Designing a small binder for a legume FBD domain

The site posed a mixed chemical problem. A strand of the target offered backbone hydrogen bonds, but its side chains alternated between positively charged and hydrophobic, and the neighboring helix set leucines among polar groups. A binder had to accommodate both kinds of surface.

The target was an FBD domain-containing protein from Fabaceae: MENLGFKVYNLLAQIREVERLKLLFYKVLMHVSDIFSHLPAFGRLASLQLNEVTGEALLNILHNSPFLNTLVLKNGVSELNKDVLTSASVPQCFQSSLRVFQFKEFNVHEHELLLLKFVMANAKVLEKMTIHTAFWLRYSDTDMEKVKEQILSFPKCSDFVMIQLSNVNSC

The starting design, and first baseline, was a 74-residue minibinder: MLREITEAEYDALINDPSAQLLMSAEDGGRVLVYVVERDGEQHLIVRKKDGTFWVLGDISSPDFDPSEISKLFN

This is the structural model for those sequences.
């Protein structure tokens, strides 16, 4: 029983000393499996860029990246439920090292808001959070000022974080 | 099966219409991994940090040995 997701896992296991990692195509990693629960520790990983990821896969990678400084989600997060976040321990990088977080292709979905809330509540040293809206929100009646107020009302454990919400693609 | 290739062969493979960049990593050198698909076969096209180029596949085969991936990075 082999698939591309398992082969990507084996690749990740071989590059544990990586400092900067971009995973640009891993739709195959959308399968719900235990593969990510067995990731090696990325003891040197400082910068992580993901094109597409589930909430569970993201949390597993974060738990294995204790010194991560910069996280970029180029295509948001595809799914995440409250039970996953409720049962998750806070990644070590949130306590000590995560300073920059970018969330691109934001669609104002509940699972996306849950992730933003989790990051804001737990990333103690976060300096910058940038949220870029999905292109098609320009054609919707969504009240983005109300969405911005909602996000800014989330509990923040970092008093010095700059939070930017942009209605333009990938600015 | 793991096979070293020339830079010209690498360039041709990564410019195949099916080629997709799967991973880019930096750890004192640059590692790039593409996947190329032809006729139901999947091959990994790899640039290692030492500047050498490799092909691994067919990785979709039921007989594929995942330890071949470990050989790339030993």
């Amino acid at each position: 029983m082999e698939n591309l997701g398992f082969k990507v896992y084996n690749l990740l296991a071989q590059i544990r000393e990586v400092e900067r990692l971009k995973l640009l195509f891993y739709k195959v990693l959308m399968h719900v499996s235990d593969i990510f629960s067995h990731l090696p520790a990325f003891g040197r990983l400082a910068s992580l860029q993901l094109n597409e990821v589930t909430g569970e896969a993201l949390l597993n990678i974060l738990h294995n990246s204790p010194f991560l400084n910069t996280l970029v989600l180029k295509n948001g997060v595809s799914e995440l439920n409250k039970d996953v976040l409720t049962s998750a321990s806070v990644p070590q990088c949130f306590q000590s090292s995560l300073r920059v977080f970018q969330f691109k292709e934001f669609n104002v979905h509940e699972h996306e808001l849950l992730l933003l809330k989790f990051v804001m509540a737990n990333a103690k040293v976060l300096e910058k959070m940038t949220i870029h809206t999905a292109f098609w929100l320009r054609y919707s009646d969504t009240d983005m000022e109300k969405v911005k107020e909602q996000i800014l009302s989330f509990p923040k454990c970092s008093d010095f974080v700059m939070i930017q919400l942009s209605n333009v693609n990938s600015c | 099966m793991l096979r070293e290739i020339t830079e010209a062969e690498y360039d041709a493979l990564i410019n195949d219409p099916s080629a997709q960049l799967l991973m880019s990593a930096e750890d004192g050198g640059r590692v790039l991994v593409y996947v190329v698909e032809r006729d139901g076969e999947q091959h990994l096209i790899v640039r290692k940090k030492d500047g050498t180029f490799w092909v691994l596949g067919d990785i979709s085969s039921p007989d594929f040995d995942p330890s071949e991936i470990s050989k790339l990075f030993n």

All structures and binding effects here were computed, and none was measured. In the starting model, the binder's first strand paired with target residues E19 to L24, while its second helix lay against target K7, N10, L11, Q14 and I15. Every change refers to a binder residue.

In round 1, A25Y was predicted to be damaging. The first-strand alanine had only grazed target I15, V18, R20 and L21, and the variant could not be placed reliably. Tyrosine was probably too large for that space.

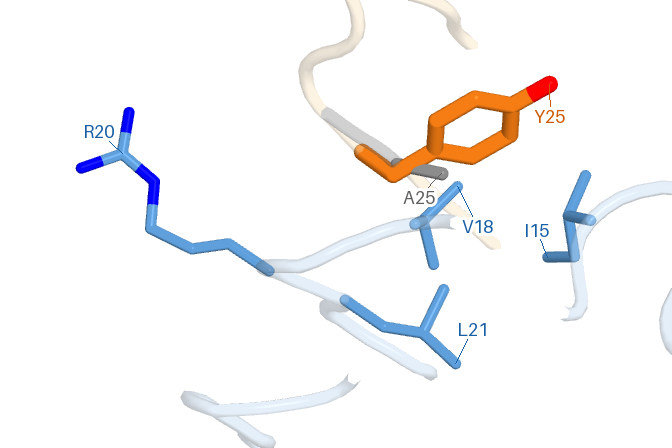
Binder A25Y near target I15, V18, R20 and L21, with the old side chain gray, the new one orange and target residues blue. These views use one predicted model apiece and draw its polar contacts as dashes; a bond that most other predictions lack is treated as absent in the text.

Round 2 brought I59V, which was predicted to be tolerated. Both versions of this loop residue rested against target K7 and hydrogen-bonded to it through the backbone, so the lost methyl group seemed dispensable. The baseline was kept.

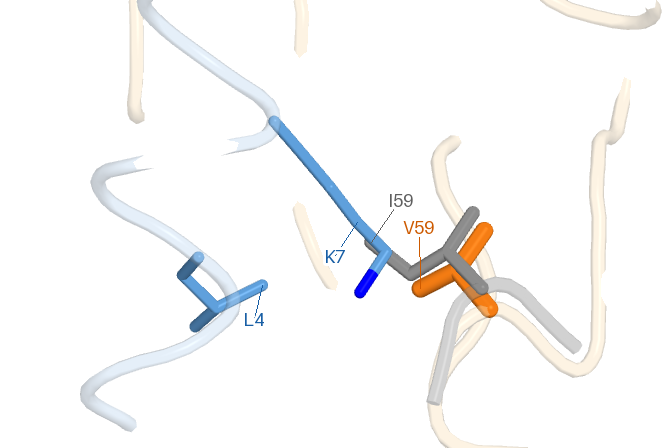
Binder I59V beside target L4 and K7.

With M23F in round 3, the modelled interaction got weaker. The first-strand methionine had nestled against target I15, L21 and L23, whereas phenylalanine left the binding geometry uncertain. A flexible chain may fit this hydrophobic patch better than a rigid ring.

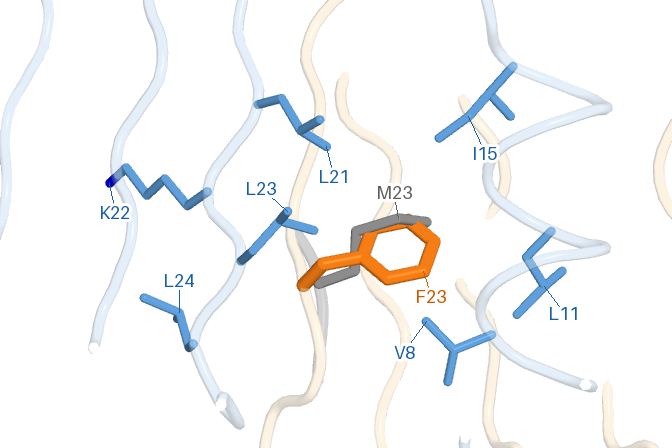
Binder M23F among target L11, I15, L21 and L23.

Round 4 combined L22F+S24K+E26K, with a damaging predicted effect and no dependable arrangement of the complex. The original residues had paired backbones with target L24, K22, R20 and E19, and binder E26 had formed a salt bridge with target R20. Lysines near target R20 and K22 plausibly caused repulsion, though no change was tested alone.

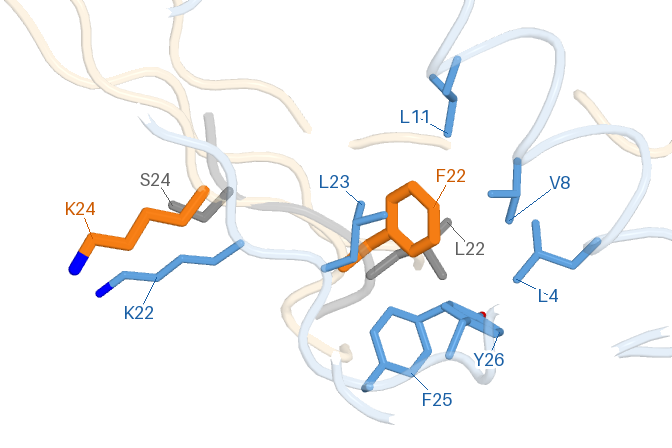
Binder L22F+S24K near target K22, L23, F25 and Y26.

I59M, in round 5, left the modelled interaction about as strong and was not retained. Methionine kept the contacts with target K7 and also reached target L4, while binder S70 lost its hydrogen bond to target Q14.

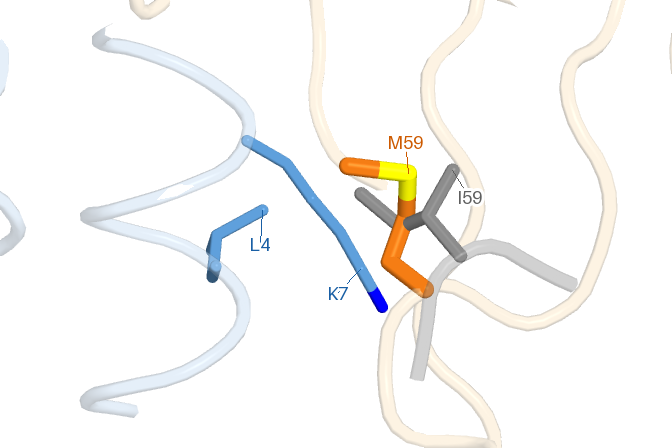
Binder I59M with target L4 and K7.

In round 6, I59A was predicted to be tolerated, leaving the baseline in place. Even alanine preserved the contacts with target K7. Binder L44 now met that lysine too, binder S60 made a backbone hydrogen bond to target N3, and the bond from binder S70 to target Q14 disappeared. Side-chain size at 59 appeared to matter little.

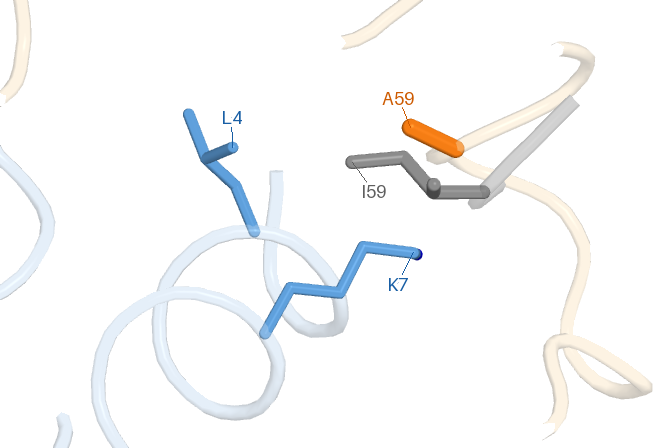
Binder I59A next to target L4 and K7.

L22E made no clear predicted difference in round 7 and was set aside. Glutamate kept the backbone hydrogen bond to target L24 and added contact with target F25. Strand pairing uses main-chain atoms, which may explain why so different a side chain was accepted.

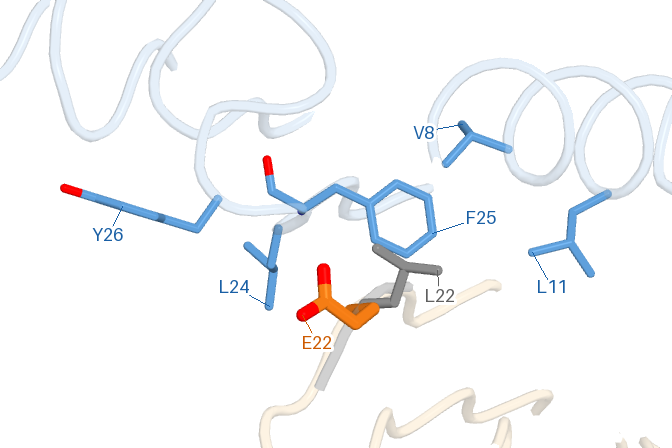
Binder L22E near target L24, F25 and Y26.

Under S24R+A25H+I69V in round 8, the modelled interaction got much weaker, and no trustworthy placement emerged. Binder S24 had paired with target K22, A25 had faced the space near target V18, and helical I69 had covered target K7, N10 and L11. Charge repulsion, crowding and reduced helix packing were all possible, but could not be separated.

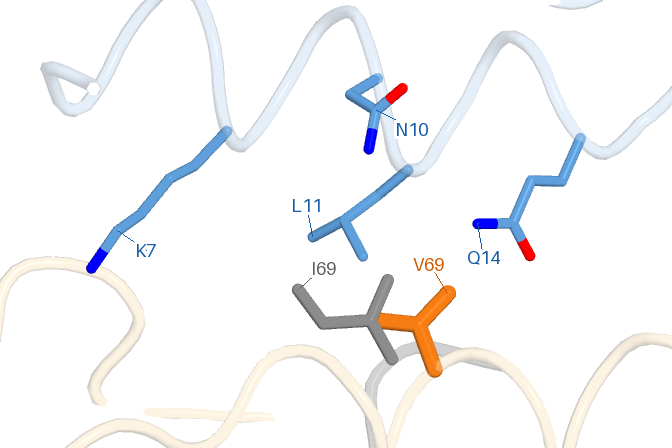
Binder I69V facing target K7, N10, L11 and Q14.

Round 9 tried L21F, which was predicted to be tolerated but was not adopted. The ring leaned on target L24 as leucine had. Nearby contacts shifted, with binder M23 trading target L21 for L11, for no net benefit.

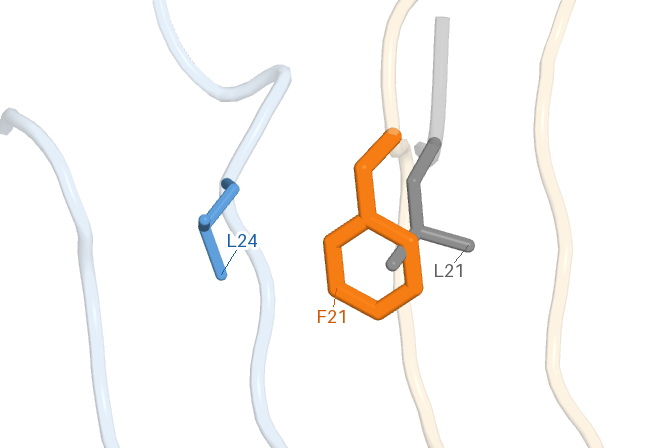
Binder L21F against target L24.

In round 10, Q20R+S24E was predicted to be advantageous and became the baseline. Arginine lay against target F25 like the earlier glutamine, glutamate kept serine's pairing and packing with target K22, and binder M23 gained target L11. An acid should suit the basic target R20 and K22, but no new salt bridge appeared, and neither change could be credited alone.

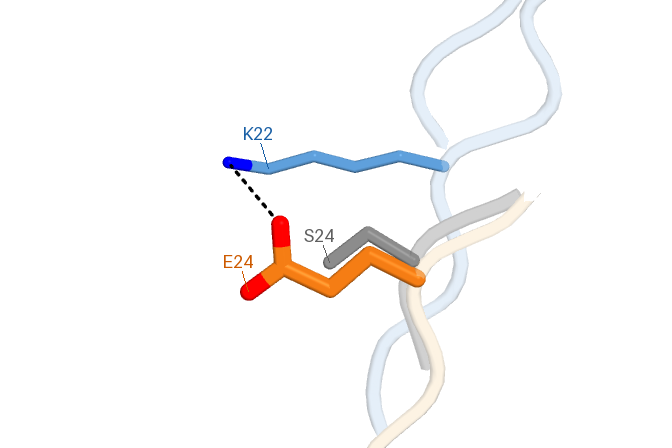
Binder S24E alongside target K22.

The modelled interaction was essentially unchanged by Y34W in round 11, and the change was dropped. Neither aromatic residue, on the binder's second strand, made lasting contact with the target.

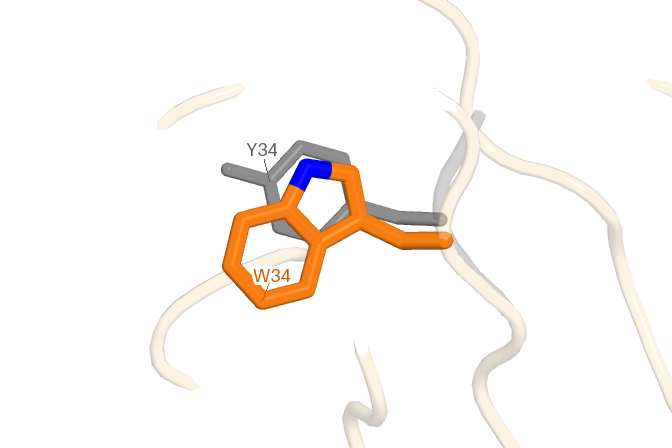
Binder Y34W, with no target residue close enough to be drawn.

Y34W+E68L+I69L, in round 12, was predicted to be tolerated and did not replace the baseline. Positions 34 and 68 stayed clear of the target. Leucine at 69 kept target K7 and N10 but lost L11, a rearrangement with little apparent cost.

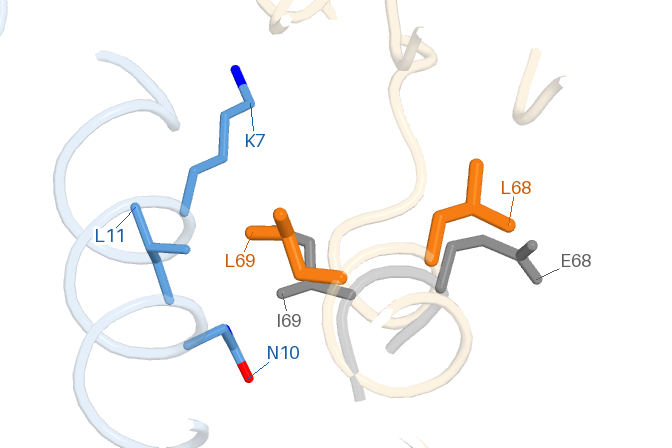
Binder E68L+I69L near target K7, N10 and L11.

For S70T in round 13, the predicted effect was neutral, so serine stayed. It had only brushed target Q14 from the second helix. Threonine, with its extra methyl group, made fuller contact to no evident advantage.

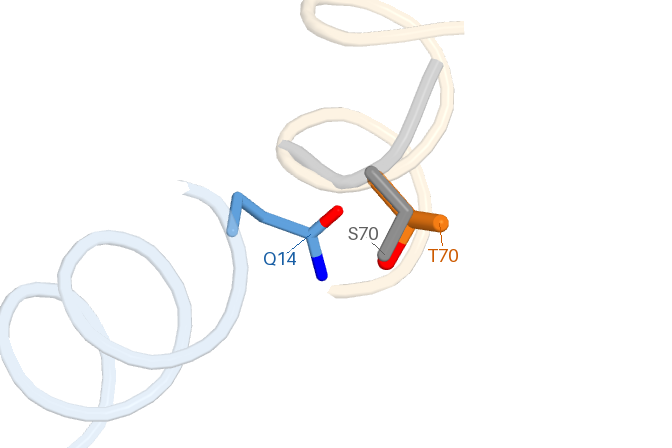
Binder S70T beside target Q14.

With L21E+Y34W+I69L in round 14, the modelled interaction got stronger, and all three changes were carried forward. Binder E21 kept contact with target L24 and formed a salt bridge with target K22, while binder E24 formed one with target R20. Binder W34 remained off the interface. Binder L69 gave up target K7 and N10 to sit on L11, which binder L44 joined and F73 left. The comparison with round 12 pointed toward L21E and charge pairing, although E68L also differed.

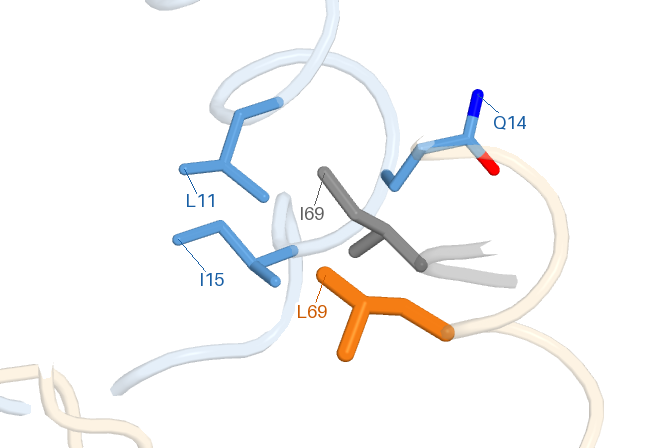
Binder I69L near target L11, Q14 and I15, with the old binder laid onto the new pose.

Round 15 introduced L44F+L69Y, predicted to be damaging. Phenylalanine on the third strand still touched target L11, but tyrosine left that residue, meeting target N10 and hydrogen-bonding to the backbone of target K7. Binder P66 lost target N10 and L11, while F73 regained L11 and Q14. The paired rings may have crowded a surface better served by leucines.

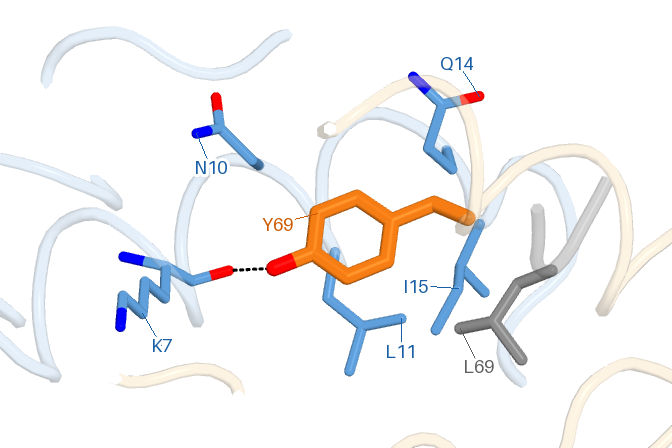
Binder L69Y near target K7, N10, L11, Q14 and I15.

E21P was predicted to be advantageous in round 16 and entered the baseline. Proline kept contact with target L24, although the salt bridges from binder positions 21 and 24 vanished. Binder R20 gained target Y26, and binder V35 gained target L4 and Y26. Proline's restricted backbone may have set up this end of the strand for packing that outweighed the charge pairs.

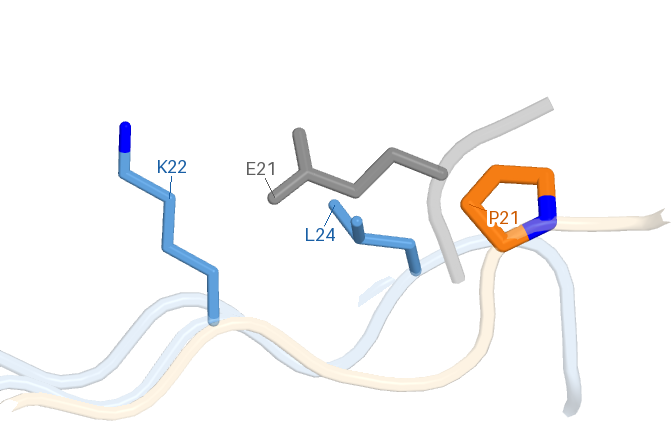
Binder E21P next to target K22 and L24.

In round 17, P66L made the modelled interaction much weaker. The second-helix proline had barely reached target Q14, whereas leucine lay against target N10, and binder E24 recovered its salt bridge with target K22. These contacts did not explain the loss. Proline may have helped shape the start of the helix.

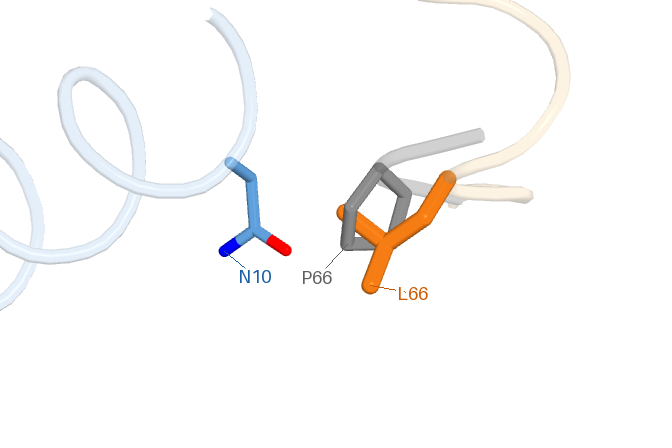
Binder P66L beside target N10.

S70T returned in round 18 and was predicted to be damaging. Threonine again turned a glancing contact with target Q14 into a closer one, and binder E24 bridged to target K22. The contacts gave no clear reason for the decline, but the contrast with round 13 suggested that the effect depended on the surrounding design.

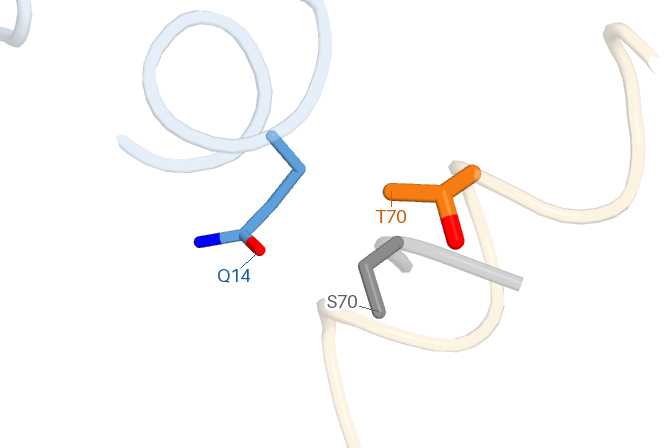
Binder S70T against target Q14.

The best design overall came from round 16 and carried Q20R+L21P+S24E+Y34W+I69L: MLREITEAEYDALINDPSARPLMEAEDGGRVLVWVVERDGEQHLIVRKKDGTFWVLGDISSPDFDPSELSKLFN

Its interface was modelled with confidence, and its predicted interaction was much stronger than that of the start.

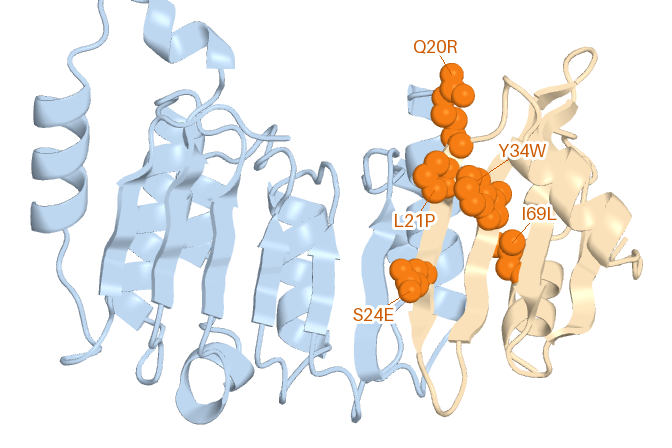
The whole final complex, with the target pale blue, the binder pale orange and side chains that differ from the start as orange spheres.

For this target, the predictions favored a paired strand beside a patch of hydrophobic packing. Binder positions 22, 24 and 26 supplied the backbone hydrogen bonds, and the favored design had glutamates at 24 and 26, the latter bridging to target R20. It placed flexible M23 against target L11, L21 and L23, with a small alanine at 25. At the strand's start, binder R20 covered target F25 and Y26, and proline was preferred at 21 against target L24. Aliphatic binder V35 met target L4 and Y26, while binder L69 and F73 shared target L11. Positions 22, 34 and 59 accepted the substitutions tried singly.

The predictions argued against rings at binder positions 23 and 25, against the combinations that put positive charge at 24 or 26, and against aromatics at 44 and 69 together. They also favored keeping binder P66 and S70. An added contact or salt bridge was no reliable sign of stronger predicted binding.